User: The target is a glycosyltransferase from Thermoleophilia: MIFVTVGTHQQPFHRMLAALETLPANELVVQHGYGAAPAGVSHAAAFMSFGEMLEQFEAADVVVTHAGVGSILLALRVGHTPIVVPRYRRNSEHVDDHQVELTRALADGGRVIAAWDTGSLAQAVASAPPRRPPPERGERPIHAAVRAALRGEPVPDA

The starting minibinder is: QKVNVDSLFDALEKLAANSGDDDDKDFYKEHKDDFKGIMKRLADFSAEEIEEIIDDFADFYDIVKTPKFFEFMFDLFIFLAANQ

This is the structural model for those sequences.
């Protein structure tokens, strides 16, 4: 199963959804937002709850996602190396190029496979590595501050 | 256990005040009312869920190695609010 998520931005992600025609439709589960539902896929929904999204990431062999922080975090939590298609300002897919900057940083770190254009999407899916356990976490000041706030404890000074 | 939105916002204010990146500070200052509005929609998550998501974000931020902490955190909060 290939899980595809385009995000919840009001700008439809037509370019990413059109590229799904190069993939086996019977293997696709697609969260398509404001764009058109792709024909012939195994399952499609415009929007999903957080629990539904996590279930799809857990069930998937391969993840194809827009460059949203939340989608990437869930993919990485489960152990995916997701294929990331960034939204471009020049295509009216996003208000700025925030997703391009994020995709570059993560691809340079070896944590995502960047699909800078959709012409290579099928090859990227075929080359996606299997899921692996996520790395062990470290402690950071934001962890301590957020944890204290959630527990009603004094928030540490920075 | 429900998220205490006011306490979470206070923690973010302290982190913003001590950020070493002027562009990231300016982003927080420009968008802080939007942050607070979105954070109120997180009240339906448990405290444990938010703690785990923030742990994931901290690990993510270490990988990205970018000064854009609040820009990426804002994107995360929008995701959480949109996928309740």
């Amino acid at each position: 199963m290939i899980f595809v998520t385009v995000g919840t931005h009001q700008q439809p992600f037509h370019r990413m959804l059109a590229a799904l025609e190069t993939l086996p439709a019977n293997e696709l589960v697609v969260q398509h937002g404001y764009g058109a539902a792709p024909a012939g896929v195994s399952h499609a929904a415009a929007f999903m709850s957080f629990g539904e999204m996590l279930e799809q990431f857990e069930a998937a062999d391969v993840v194809v996602t827009h460059a949203g922080v939340g989608s990437i975090l869930l993919a990485l939590r489960v152990g995916h190396t997701p294929i990331v298609v960034p939204r471009y300002r020049r295509n009216s897919e996003h208000v700025d190029d925030h997703q391009v900057e994020l995709t570059r940083a993560l691809a340079d770190g070896g944590r995502v496979i960047a699909a800078w254009d959709t012409g290579s999407l099928a090859q990227a899916v075929a080359s996606a590595p299997p899921r692996r356990p996520p790395p062990e976490r470290g402690e950071r000041p934001i962890h301590a501050a957020v944890r204290a706030a959630l527990r009603g404890e004094p928030v540490p000074d920075a | 256990q429900k998220v205490n939105v006011d306490s979470l916002f206070d923690a973010l204010e302290k982190l913003a005040a001590n950020s070493g990146d002027d562009d990231d500070k300016d982003f927080y200052k420009e968008h802080k009312d939007d942050f607070k509005g979105i954070m109120k929609r997180l009240a339906d998550f448990s405290a444990e869920e938010i703690e785990e998501i923030i742990d994931d974000f901290a690990d993510f931020y270490d990988i990205v190695k970018t000064p854009k902490f609040f820009e990426f955190m804002f994107d995360l909060f929008i995701f959480l609010a949109a996928n309740q």

Where does it sit?

Model: All structures and binding outcomes here come from a model's predictions, with no assay behind them. Binder helices 3 and 4 cover a hydrophobic target surface including F50, V69, L73 and L106, while helix 1 lies near target V146 and L150. The target's R77, R137, R140, R147 and R151 form a positively charged rim.

User: Binder I54 rests on target V146, and D55 forms salt bridges with target R137 and R147. What do I54K and D55G do together?

Model: They are predicted to destabilize the complex severely, leaving no reliable pose. Lysine may put charge against a hydrophobic surface and glycine may loosen the helix, but their effects cannot be separated.

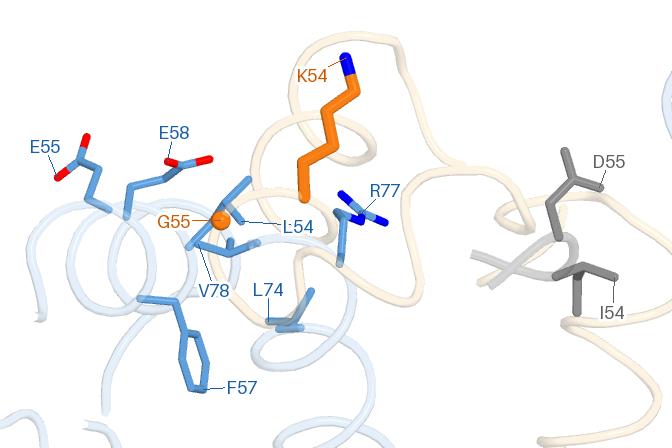
I54K and D55G, overlaid on the earlier pose near target L74, R77 and V78, with old side chains gray, new ones orange and target residues blue. Throughout, dashed lines are the polar contacts of just the one model drawn; the text follows the consensus of the predictions, so the two can differ.

User: What about D55Q with L76H? Binder L76 touches target L73.

Model: Strong destabilization is predicted, again without a dependable pose. Polar histidine plausibly suits the leucine contact poorly, though glutamine's lost charge or extra length could contribute.

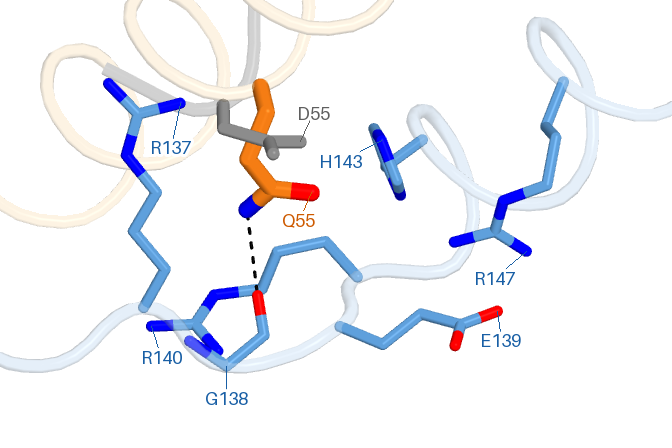
D55Q near target R137, H143 and R147.

User: Binder L8 leans on target V146, and N83 shares a backbone hydrogen bond with target F50. How do L8R and N83S fare?

Model: This candidate is predicted to destabilize the complex, and its placement is uncertain. Arginine may fit badly on the nonpolar patch, although serine's part is unknown.

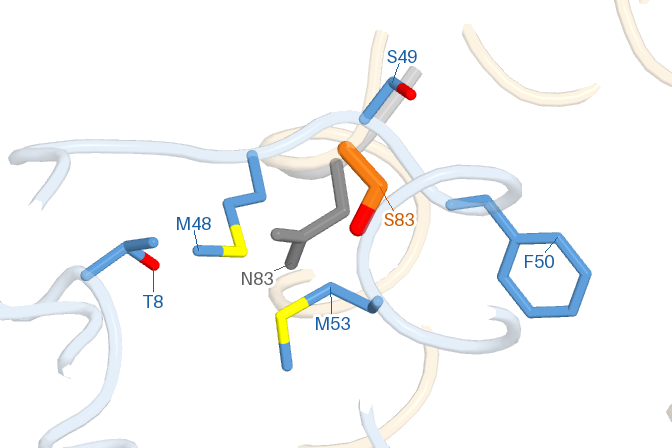
N83S near target M48, S49 and F50.

User: And N83H alone, at that same backbone contact?

Model: It is predicted to stabilize the complex and joins the parent sequence, the best design so far. Histidine keeps the backbone bond, lies against target T8, F50 and M53, and hydrogen bonds to the target's M48 backbone. Its ring probably fills space that asparagine leaves empty.

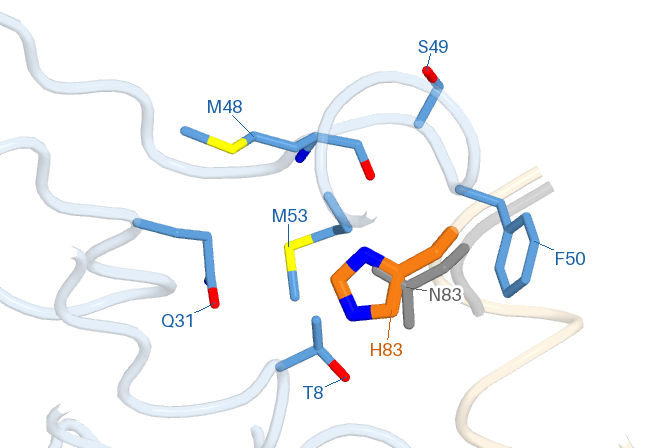
N83H among target T8, M48, F50 and M53.

User: Binder S7 grazes target A149 and L150, while A58 meets target H143. What follows from S7G and A58I?

Model: Predicted stability is about the same, so the parent sequence stays. Glycine only brushes A149, and isoleucine spreads across target I142, H143 and V146. Binder D59 loses its salt bridge to target R137, perhaps offsetting that gain.

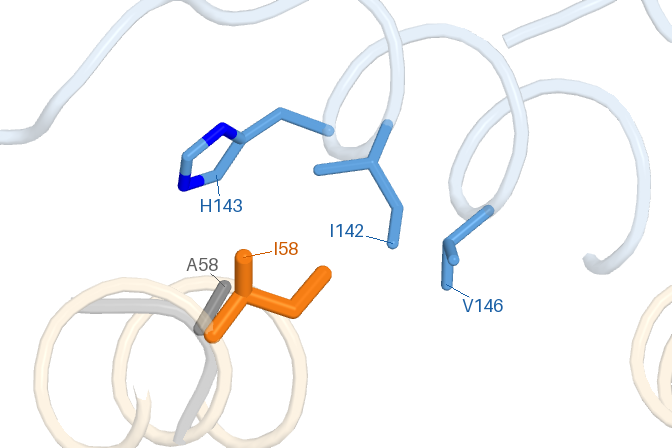
A58I beside target I142, H143 and V146.

User: Does Q84H matter? Binder Q84 skims target S49.

Model: The prediction hardly moves, and it is not kept. Histidine only grazes target F47 and S49, so this terminal position seems peripheral.

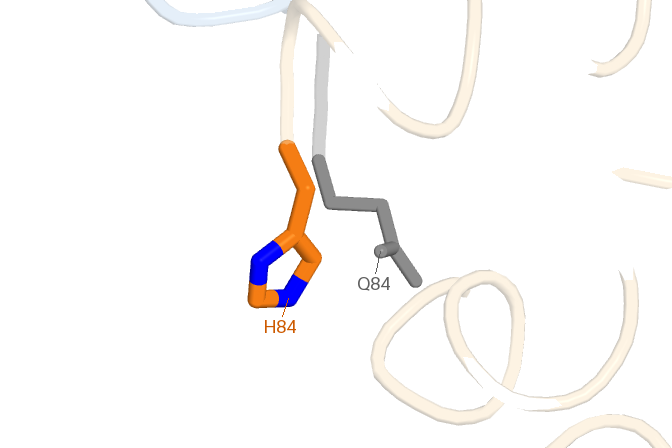
Q84H, with no target residue close enough to draw.

User: Consider A58V, E71Y, F72V and H83N. On the target, A58 touches H143, E71 brushes H98, F72 covers V69, H98 and L102, and H83 nestles by F50.

Model: Together they are predicted to destabilize the complex and are dropped. V58 adds target I142, and Y71 hydrogen bonds to target D96 and H98. However, V72 retains only V69, and N83 only its backbone bond. Undoing the helpful histidine probably accounts for some of the loss.

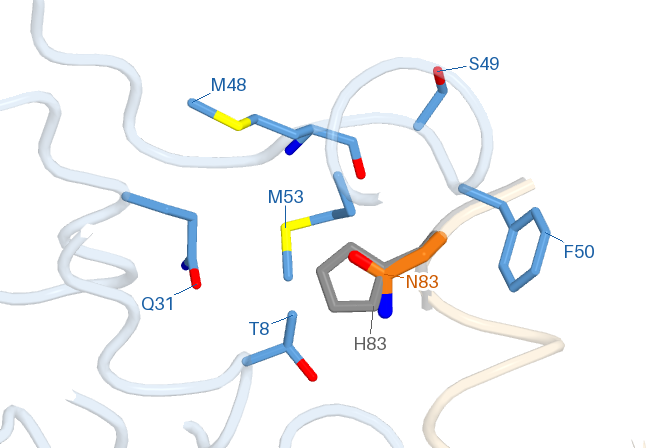
H83N near target T8, M48, F50 and M53.

User: Binder D59 pairs with target R137 and hydrogen bonds to target H143. What about D59L?

Model: Essentially no change is predicted, and D59 stays. Leucine trades those bonds for contact with target P135, suggesting that this salt bridge is replaceable.

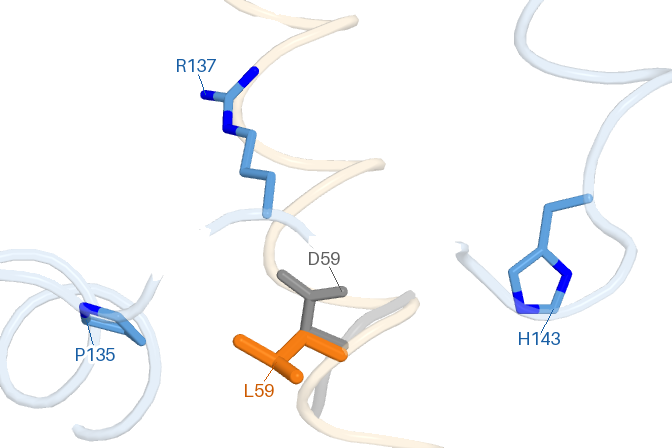
D59L near target P135, R137 and H143.

User: How about V3I, A11L and F72L? Binder V3 has no steady partner, A11 touches target A149, and F72 spans target V69, H98 and L102.

Model: The set is predicted to stabilize the complex and is carried forward. I3 reaches target L150, L11 covers target A145, V146 and A149, and L72 keeps V69. Binder N4 also gains a backbone bond with L150. Fuller hydrophobic coverage of that target helix may be responsible, though no substitution is isolated.

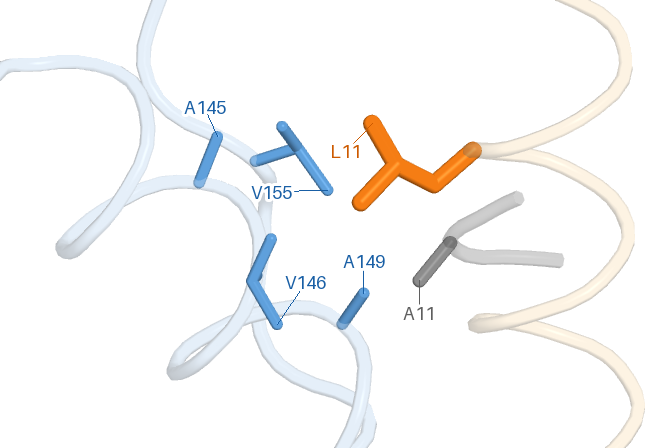
A11L against target A145, V146 and A149.

User: Take E51D, D55N and F60Y. On the target, E51 pairs with R151 and touches R147 and L150, D55 bridges R137 and R147, and F60 contacts V69, L73, L102 and L106.

Model: The model predicts destabilization, so none is adopted. D51 pairs with R147 and R151 but leaves L150, N55 touches R137 and H143 without salt bridges, and Y60 loses V69. A hydroxyl among leucines or the shorter acid could be costly.

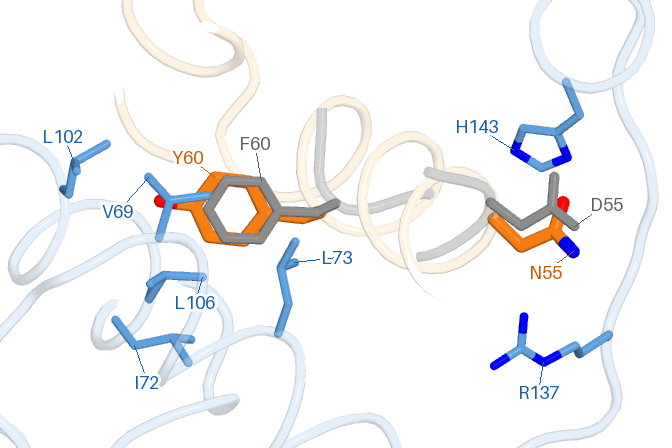
F60Y and D55N near target L73, L102, L106, R137 and H143.

User: What if D55N, at those same arginines, comes with E48D? Binder E48 has no lasting target contact.

Model: This pair is predicted to stabilize the complex, and both enter the parent sequence. D48 forms a salt bridge with target R151, while N55 rests against target R137 and H143. Position 55 evidently can do without its charge, which points toward E51D or F60Y as the previous candidate's problem.

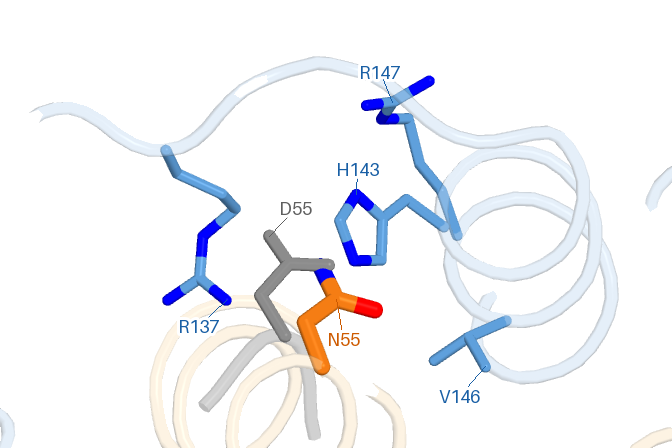
D55N near target R137, H143 and R147.

User: What of K2W, N4E, E49L and E51Q? On the target, K2 grazes L150, N4 bonds to the L150 backbone, E49 skims F50, and E51 bridges R147 and R151.

Model: A large destabilization of the complex is predicted, and the parent sequence stands. W2 remains marginal, E4 keeps the backbone bond, and L49 settles on F50. Q51 still touches R147 and L150 but forms no salt bridges, a plausible cause that this combination cannot establish.

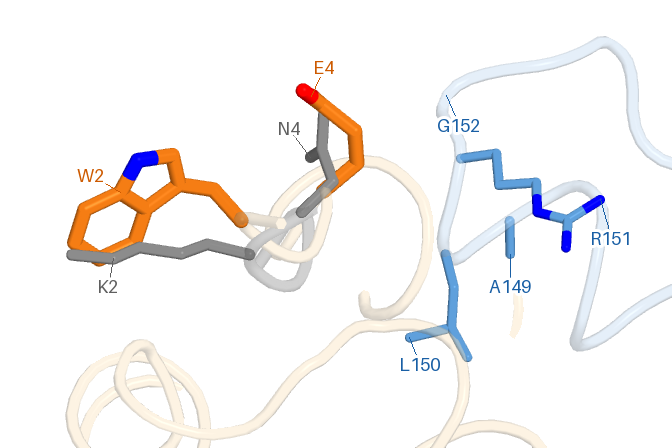
N4E and K2W near target L150, R151 and G152.

User: And S7G, I50M, A58V and E71K? Binder S7, I50 and A58 touch target A149, L150 and I142 respectively, and E71 brushes target H98.

Model: These are predicted to stabilize the complex, and all are retained. G7 draws away from A149, M50 and V58 keep the same partners, and K71 lies against H98. Lysine may suit the nearby target D96 better than glutamate does, but these modest contact changes do not clearly explain the gain.

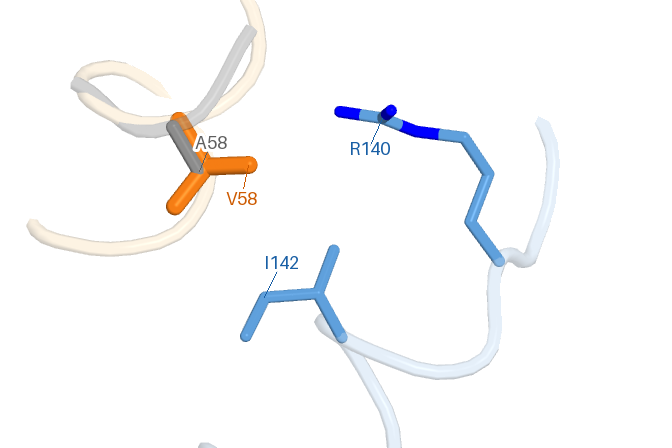
A58V beside target R140 and I142.

User: Binder I63 touches target R111, P67 lacks a steady partner, and D75 hydrogen bonds to target H98. What do I63D, P67L and D75E give?

Model: Stabilization is predicted, making this the parent sequence. D63 adds a salt bridge with R111, L67 reaches target E101 and L102, and E75 keeps its bond while lying along H98. Matched charge and added packing probably outweigh the lost salt bridge between binder K68 and E101, though the credit cannot be divided.

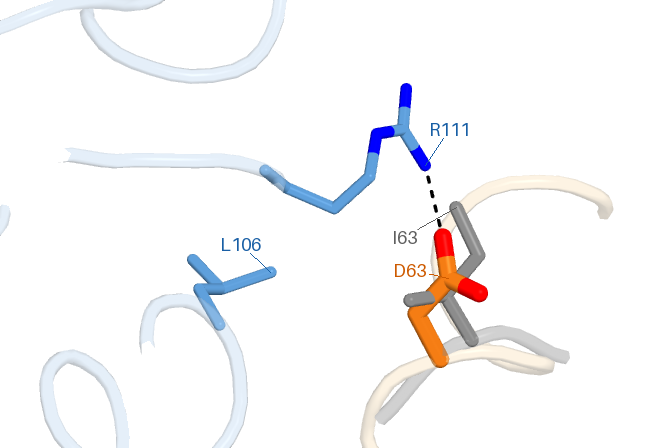
I63D near target L106 and R111.

User: Binder K14 just brushes target V155. What does K14E do?

Model: It leaves predicted stability roughly unchanged and is not taken up. Glutamate finds no steady partner, so charge here seems to matter little.

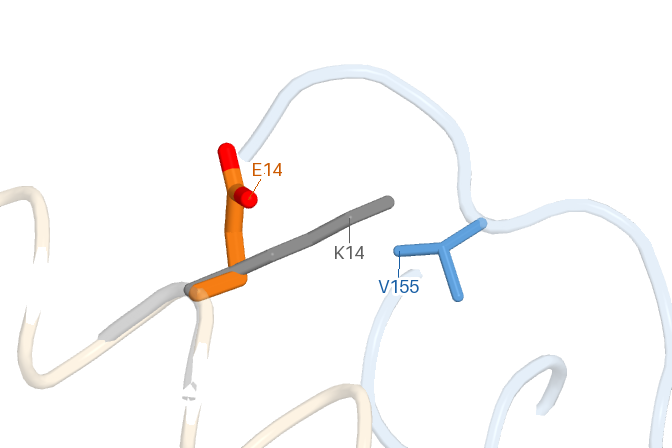
K14E near target V155.

User: How do N4M, E51Y and I53L compare? Binder N4 bonds to the target's L150 backbone, E51 pairs with target R147 and R151, and I53 rests on target F50.

Model: They are predicted to destabilize the complex and are discarded. M4 touches L150 without the backbone bond, Y51 contacts target V146 and hydrogen bonds to R147, and L53 keeps F50. The salt bridges from binder positions 51 and 48 disappear, a likely contributor.

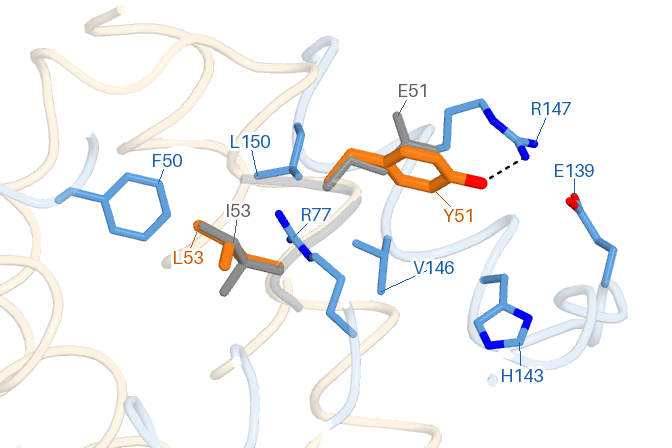
E51Y and I53L near target F50, V146 and R147.

User: Which design is best overall?

Model: The parent sequence completed by I63D, P67L and D75E: QKINVDGLFDLLEKLAANSGDDDDKDFYKEHKDDFKGIMKRLADFSADEMEEIINDFVDFYDDVKTLKFFKLMFELFIFLAAHQ

It also carries V3I, S7G, A11L, E48D, I50M, D55N, A58V, E71K, F72L and N83H. Its complex is predicted to be far more stable than the starting one, with a confidently modelled interface.

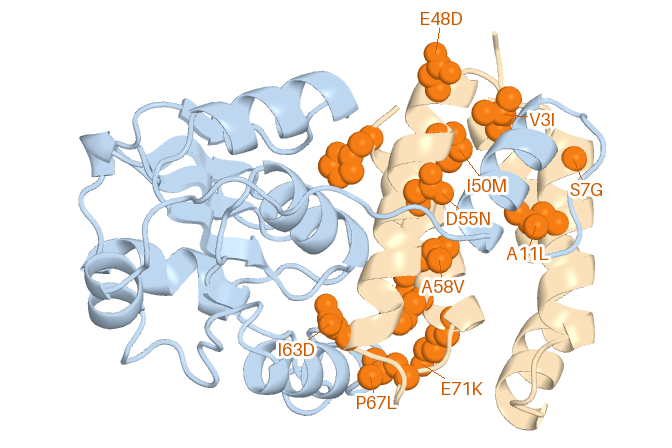
The final complex, with the target pale blue, the binder pale orange and side chains that differ from the start as orange spheres.

User: What does this target want from a binder?

Model: The predictions favor hydrophobic coverage with acids along the rim. Binder F57, F60, L76 and F79 cover the target surface around L73, while I3, L8, L11, M50 and I54 line target V146, A149 and L150. Histidine at binder position 83, packing by target F50 and bonding to its neighboring backbone, is the only gain traced to a single substitution.

Acids at binder positions 48, 51 and 63 suit target R151, R147 and R111. Every candidate replacing E51 fares worse in the predictions, though always with other changes present. Charge appears optional at binder positions 55 and 59, and positions 14 and 84 seem to offer little.

On evidence from combined substitutions, the predictions favor avoiding charged or polar side chains at binder positions 8, 54 and 76, avoiding tyrosine at 60, and preserving the backbone bond from binder N4 to target L150.